Target, a DUF2487 domain-containing protein from Bacillaceae: MKWTAKDVDMYQQAKEYVDTALVPCVPIGITNMKAFAEMSEHTLFIANEVERQFKGRVMLFPPLTYFVQEQIQARVYEWINMLKQAGFQHICFLTSHADIADESFVYVPALPLEHADGAYKQKVMRQQVEQVMDALVAKWTLKN

Starting design, an 83-residue minibinder: DEEALDYLLMFLFFAMQKEMPKFSEEKKDKVFEIYIKFRRNLDYKNPEKAFRKFLKELEKISPKLKKVMEELIEKFFEEEKKQ

Predicted complex (target, then binder):
């Protein structure tokens, strides 16, 4: 399910099945703006593809957008609290910025694919999509 | 139409999730393994081979779930022929 009025209408009728929130985390840096824009593009691409692979269980939210100088821990806790109150049992934050040692985060580093051939680029993207999918399946197959 | 196929896959996932609580933990793991393999092999331009293989593997786990998904898939291709 994507963050559109159409998909939200379907989600509201299928809340028992759509129990996983996927939240892209997109950094803004005033220095090296191109590099941060590339991270954001990469994060959003992976997030969109993961939602497609699990359409019917995953709600893809609008990104948590932050300046890199922000301490976002309080914002992350608020997002988790609000999403749990909405009924999401599983919450996954997706980031290309930093490998955060927290079970709610999945790290998918942006790679310098600017000059890579299209086949190699697609292979890398598929591998990272599969990495996130495996992390979600692990959450879903854990015992209560 | 890729968007229409995505919504079919959504309804297949709904059917799968409705049956999952009835499965042992081992069967749940096997169903997800079958699903990931199916998605890895899915060609949006020629989806029929991947669907056939998915349904064959799924039947070994739950013939009921396979039947429900098969009916959804058949309805989808029936509607595509009208276009």
């Amino acid at each position: 399910m994507k963050w559109t009025a159409k998909d939200v209408d379907m989600y509201q009728q299928a809340k028992e099945y759509v129990d996983t929130a996927l939240v892209p985390c997109v950094p803004i840096g005033i220095t090296n703006m191109k590099a941060f824009a590339e991270m954001s593009e990469h994060t959003l691409f992976i997030a969109n593809e993961v939602e497609r692979q699990f359409k019917g269980r995953v709600m893809l939210f609008p990104p948590l957008t932050y300046f890199v100088q922000e301490q976002i821990q309080a914002r992350v806790y608020e997002w988790i609290n609000m999403l749990k109150q909405a009924g999401f049992q599983h919450i996954c934050f997706l980031t290309s910025h930093a490998d955060i040692a927290d079970e709610s985060f999945v790290y998918v580093p942006a790679l310098p694919l600017e000059h890579a051939d299209g086949a190699y680029k697609q292979k890398v993207m598929r591998q990272q999509v599969e990495q996130v999918m495996d992390a979600l399946v692990a959450k879903w197959t854990l015992k209560n | 139409d890729e968007e229409a196929l995505d919504y079919l896959l959504m309804f297949l996932f709904f059917a799968m999730q409705k049956e999952m609580p009835k499965f042992s933990e081992e069967k749940k793991d096997k169903v997800f393994e079958i699903y990931i393999k199916f998605r890895r092999n899915l060609d949006y331009k020629n989806p029929e081979k991947a669907f056939r293989k998915f349904l064959k593997e799924l039947e070994k786990i739950s013939p009921k779930l396979k039947k429900v998904m098969e009916e959804l898939i058949e309805k989808f291709f029936e509607e595509e022929k009208k276009q």

The site centres on target residues Arg52 to Arg57, where a helix runs into a loop. The binder's first helix lays Met10, Phe13, Phe14 and Gln17 along this stretch and the neighbouring target Tyr17, while its Glu3 and Asp6 form salt bridges with target Lys6 and Arg52. From the binder's second helix, Tyr35 and Arg39 reach target Gln53, and Phe32 rests on target Val137, Trp140 and Thr141.

All structures and effects here come from computation, not experiment. Each design is made from the best design so far and compared with it, and its swaps are carried forward only where stated.

Entry for the E3K+F14Y+K18Q variant. Predicted verdict: severely impaired binder. Binder Glu3 pairs with target Lys6, so a lysine there plausibly turns attraction into repulsion. The other swaps alter side chains lying against target Tyr17. The variant cannot be placed reliably, and no single swap can be blamed.

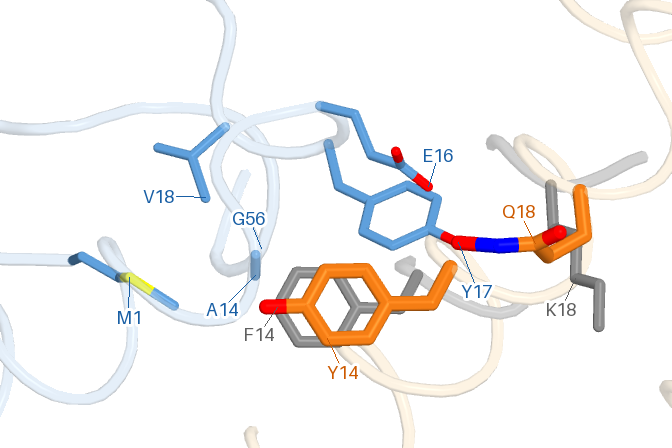
F14Y+K18Q near target Ala14, Tyr17 and Gly56, with old side chains gray, new ones orange and target residues blue. Only one of the repeated predictions is pictured each time, with dashes for its possible hydrogen bonds; a bond that most other predictions lack is treated as absent in the text.

Predicted binding after Q17L+Y35L+Y44W deteriorates sharply. The leucines cannot make the side-chain hydrogen bonds that link binder Gln17 to target Tyr17, Gly56 and Arg57, and binder Tyr35 to target Gln53. Tyr35's ring also leaves target Phe54, while tryptophan adds bulk by target Arg52. With no dependable structure, the cause stays open.

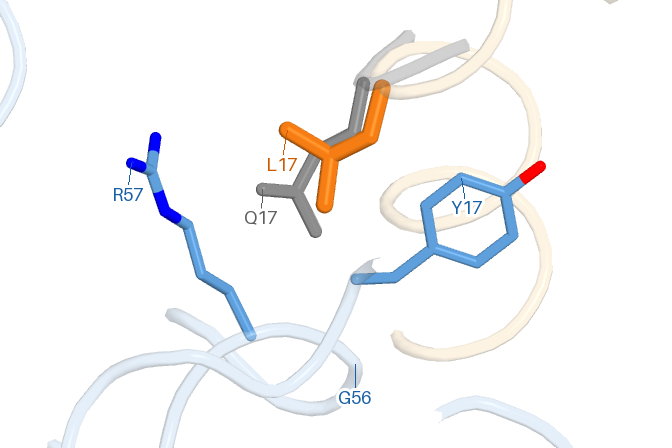
Q17L, laid onto the earlier design's pose, beside target Tyr17, Gly56 and Arg57.

The way I see it, Q17K+F32Y is a large loss for predicted binding. Lysine brings a positive charge to where binder Gln17 bonds with target Arg57, and tyrosine adds a hydroxyl near the nonpolar target Val137 and Trp140. Either could hurt, but the modelled complex is too uncertain to tell.

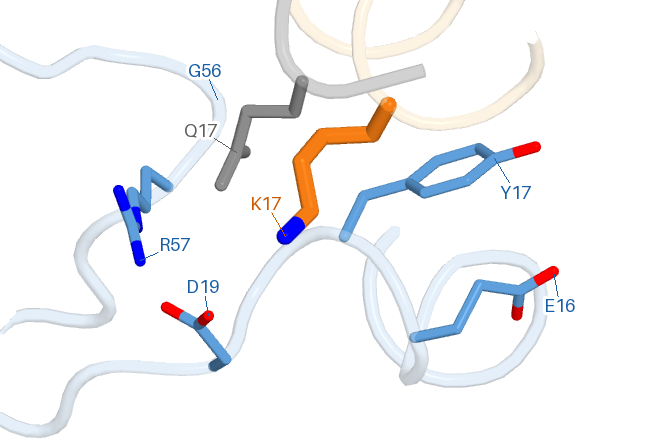
Q17K beside target Tyr17, Asp19 and Arg57.

For the E25Y+F32M variant, the predicted verdict is an equivalent binder. Binder Tyr25 touches target Lys143 as the glutamate did. Binder Met32 keeps target Val137 and Trp140 but gives up Thr141, suggesting that a flexible nonpolar chain can stand in for the ring.

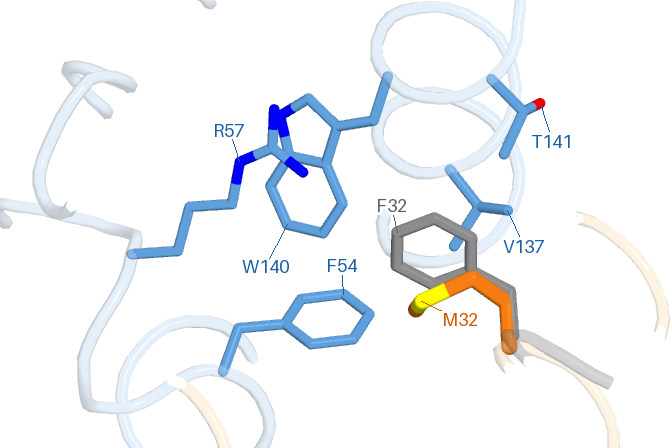
F32M against target Val137, Trp140 and Thr141.

Predicted binding after D29K improves, making this the best design so far. Binder Asp29 only grazes target Thr141, whereas the longer lysine rests against it. Binder Ile36 also gains contact with target Phe54. The added packing may outweigh the contacts that binder Tyr7 and Lys18 lose.

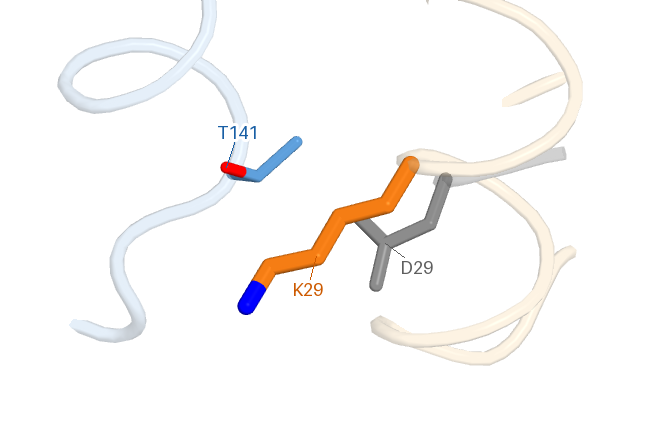
D29K next to target Thr141.

As I read it, Y35N+I36V is a large loss for predicted binding. Binder Val36 keeps the isoleucine's contacts with target Phe54 and Met133, but the short, polar Asn35 hardly reaches the Phe54 ring that tyrosine covered. That makes position 35 the likelier cause, though the swaps are not separated.

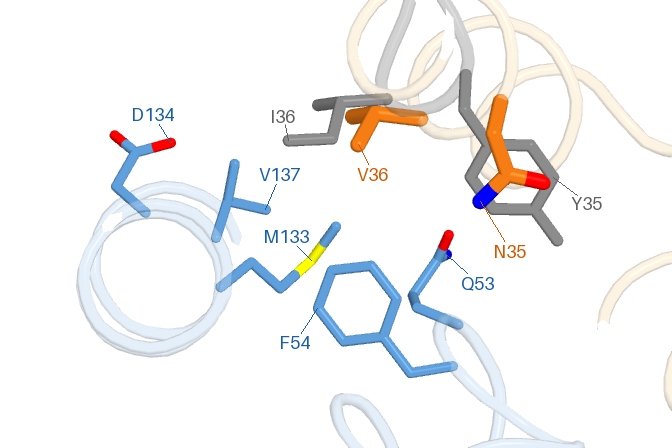
Y35N+I36V beside target Gln53, Phe54 and Met133.

Entry for K18L+R39E. Predicted verdict: severely impaired binder. Binder Lys18 only brushes target Tyr17, but binder Arg39 hydrogen-bonds to the backbone of target Arg52 and Gln53. Glutamate cannot donate to backbone carbonyls, which may matter more than relieving the like-charge approach to Arg52. No reliable placement emerges to check this.

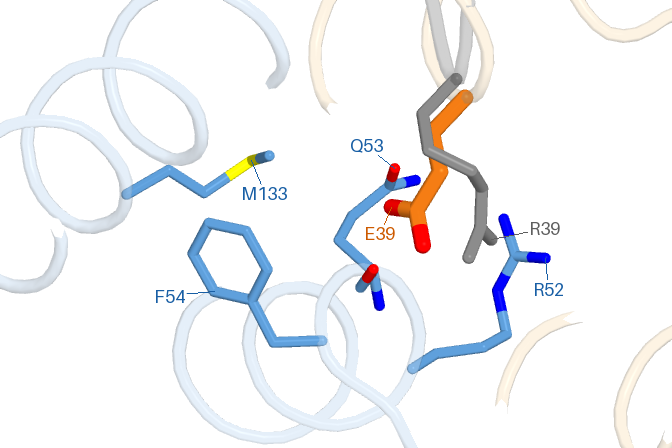
R39E, laid onto the earlier design's pose, near target Arg52, Gln53 and Phe54.

Modelled binding after E25K+Y35M+R39Q deteriorates greatly, and the binder's position becomes uncertain. Binder Glu25 is peripheral, near target Thr141 and Leu142. The stronger suspects are the loss of the ring over target Phe54 and the shorter reach toward the backbone of target Arg52 and Gln53.

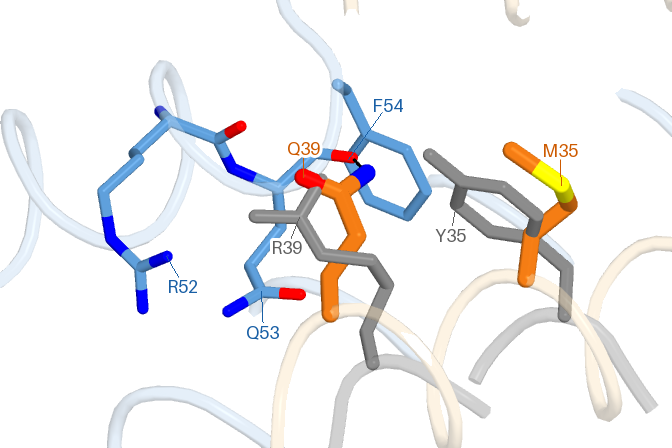
Y35M+R39Q facing target Arg52, Gln53 and Phe54.

To my eye, Y35L is a large loss for predicted binding. Binder Leu35 still touches target Phe54, but neighbouring Ile36 loses target Phe54 and Met133. This lone swap suggests that nonpolar character is not enough: the tyrosine's broad ring may help seat the second helix.

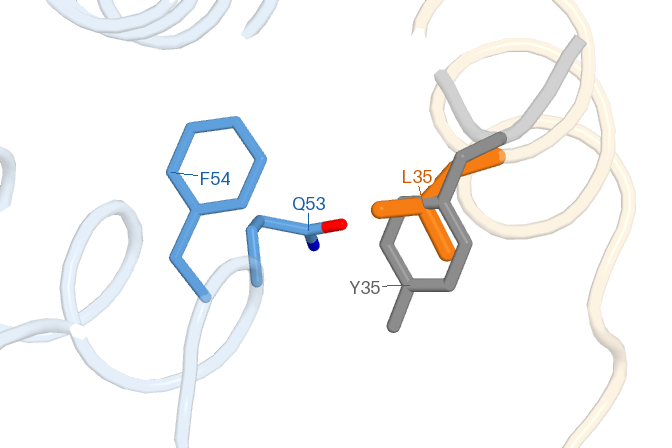
Y35L beside target Gln53 and Phe54.

For L9Y+F13K+R39M, the computed verdict is a severely impaired binder. Lysine puts a charge where binder Phe13 lies among target Phe54, Arg57 and Trp140. Methionine cannot make binder Arg39's hydrogen bonds, and tyrosine enlarges a residue that only skims target Lys55. The complex is not modelled reliably, so these remain possible causes.

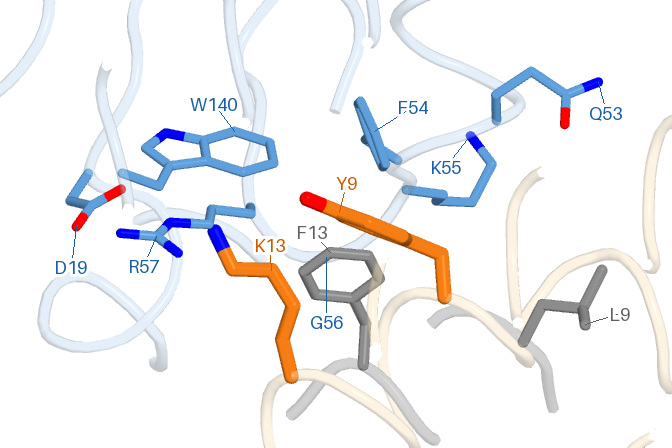
L9Y+F13K, laid onto the earlier design's pose, near target Phe54, Lys55, Arg57 and Trp140.

Predicted binding after F14M+K18E+E25N improves, and all three swaps are carried forward. Binder Met14 keeps target Tyr17 and Gly56 while releasing Ala14. Binder Glu18 lies against target Tyr17 and hydrogen-bonds to it, and binder Asn25 bonds to the backbone of target Thr141. Turning marginal contacts into polar ones may explain the gain, though no swap can take sole credit.

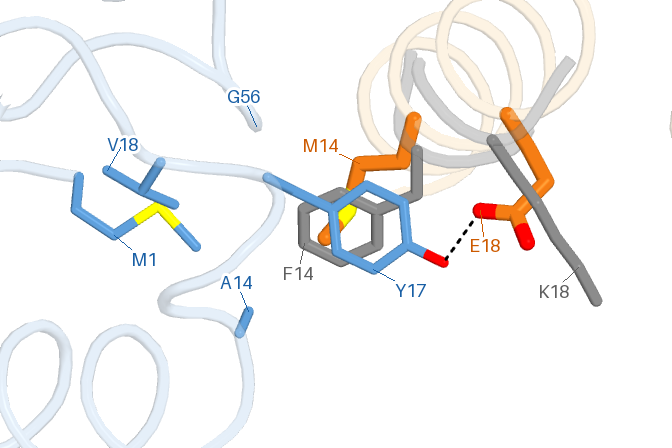
F14M+K18E around target Ala14, Tyr17 and Gly56.

The way I see it, E18R+K28S+Y35N is a large loss for expected binding. Binder Arg18 loses the glutamate's hydrogen bond to target Tyr17, while position 28 stays at the fringe of target Thr141. Binder Asn35 again falls short of target Phe54, in line with the earlier replacements of this tyrosine.

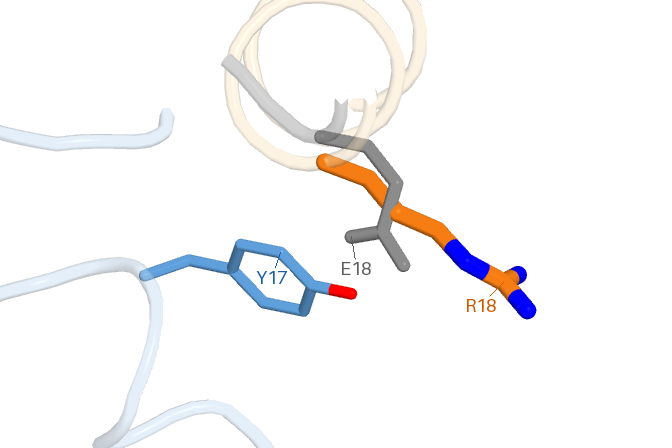
E18R next to target Tyr17.

Entry for E18V+N25Y+I36H. Predicted verdict: impaired binder. Binder Val18 and Tyr25 still touch target Tyr17 and Thr141, respectively, but without the hydrogen bonds. The more polar binder His36 keeps target Met133 and loses Phe54. The cost cannot be divided among them.

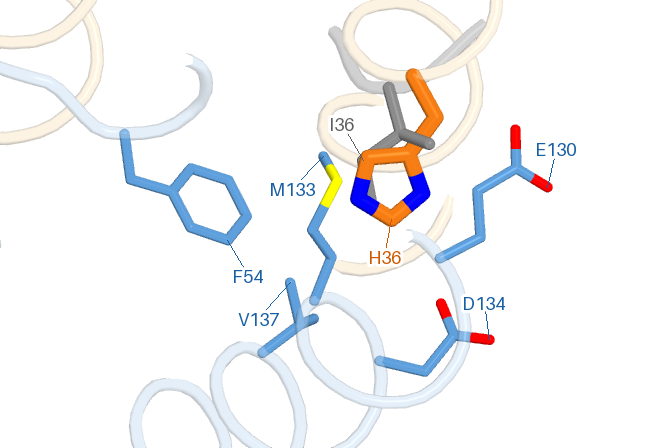
I36H near target Phe54, Met133 and Val137.

Modelled binding after M16I remains comparable. Neither side chain at binder position 16 holds a lasting contact with the target, which fits the result. Next door, binder Gln17 trades its hydrogen bond to target Arg57 for one to the backbone of target Gly56.

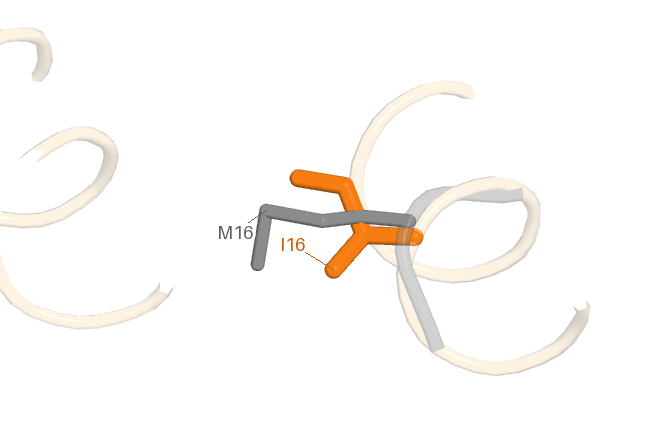
M16I, with no target residue close enough to be drawn.

As I read it, F13M+N25L is a gain for predicted binding, and it becomes the best design so far. Binder Met13 gives up target Trp140 but follows the target from Phe54 through Lys55 and Gly56 to Arg57, perhaps because a flexible chain fits this loop better than a rigid ring. Binder Leu25 stays on target Thr141 without the hydrogen bond, and binder Gln17 regains its bond to the backbone of target Tyr17. Neither swap is tested alone.

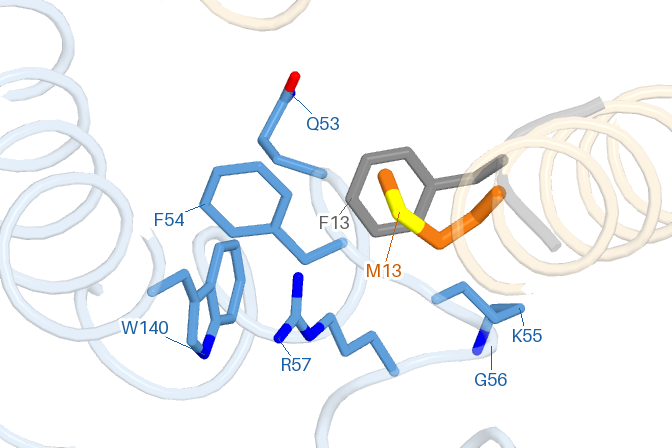
F13M along target Phe54, Lys55, Gly56 and Arg57, with Trp140 nearby.

For D6E+Y7E, the predicted verdict is an equivalent binder. Binder Glu6 preserves the salt bridge to target Arg52 and the contact with Lys55. Binder Glu7 drops the tyrosine's contacts with target Lys6 and Met10, so these seem dispensable, or are offset elsewhere.

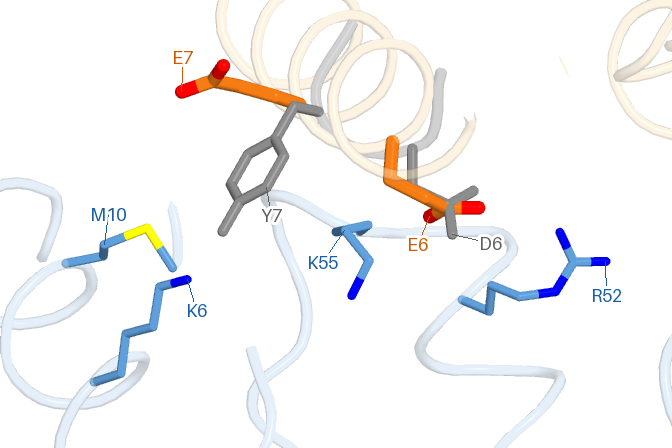
D6E+Y7E near target Lys6, Met10, Arg52 and Lys55.

Predicted binding after Q17S+E18D remains comparable. Binder Ser17 still touches target Tyr17 but loses the hydrogen bonds to its backbone and to target Arg57. Binder Asp18 bonds to Tyr17 as the glutamate did. The glutamine's polar network therefore looks less essential than the structure suggests.

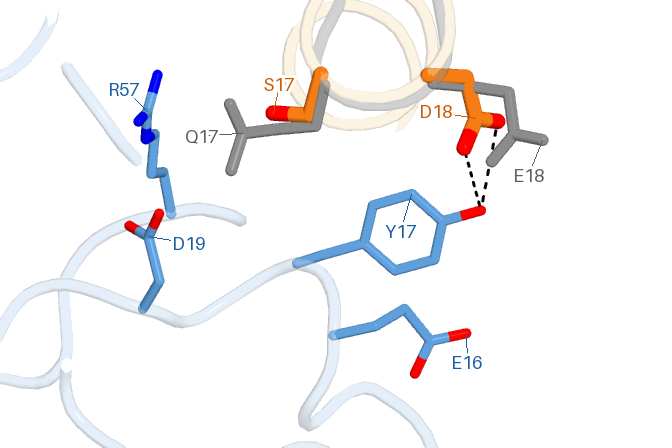
Q17S+E18D beside target Tyr17 and Arg57.

The best design overall carries F13M+F14M+K18E+E25L+D29K and is predicted to bind far better than the start, with a confidently modelled interface: DEEALDYLLMFLMMAMQEEMPKFSLEKKKKVFEIYIKFRRNLDYKNPEKAFRKFLKELEKISPKLKKVMEELIEKFFEEEKKQ

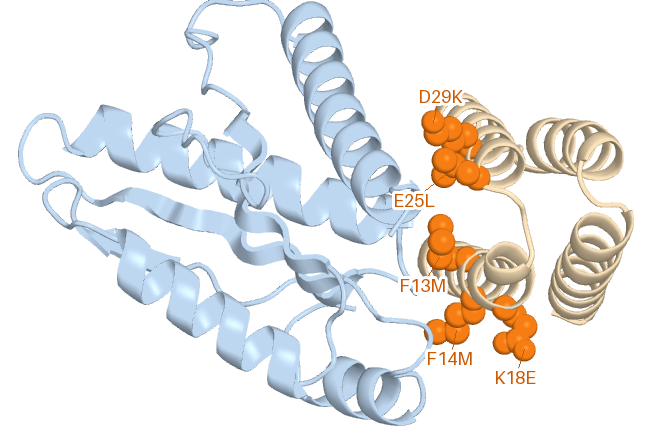
The whole final complex, with the target pale blue, the binder pale orange and the side chains that differ from the start as orange spheres.

The predictions favor a binder that covers target Arg52 to Arg57 from both helices. The clearest preference is for tyrosine at binder position 35, over target Phe54: every design replacing it fares far worse, including leucine alone. Binder Arg39, bonded to target Gln53, also looks worth keeping, though it is only ever changed alongside other residues.

On the binder's first helix, the predictions favor nonpolar side chains at 13 and 14, both methionine in the best design, an acid at 18 for target Tyr17, and an acid of either length at 6 for target Arg52. On its second helix, they favor lysine over aspartate at 29, by target Thr141, and accept phenylalanine or methionine at 32, over target Val137 and Trp140. Binder positions 7, 16 and 25 appear tolerant, and 17 accepts serine alongside Asp18. On the weaker evidence of combined swaps, the predictions argue against positive charge at binder positions 3, 13 and 17, and against histidine at 36.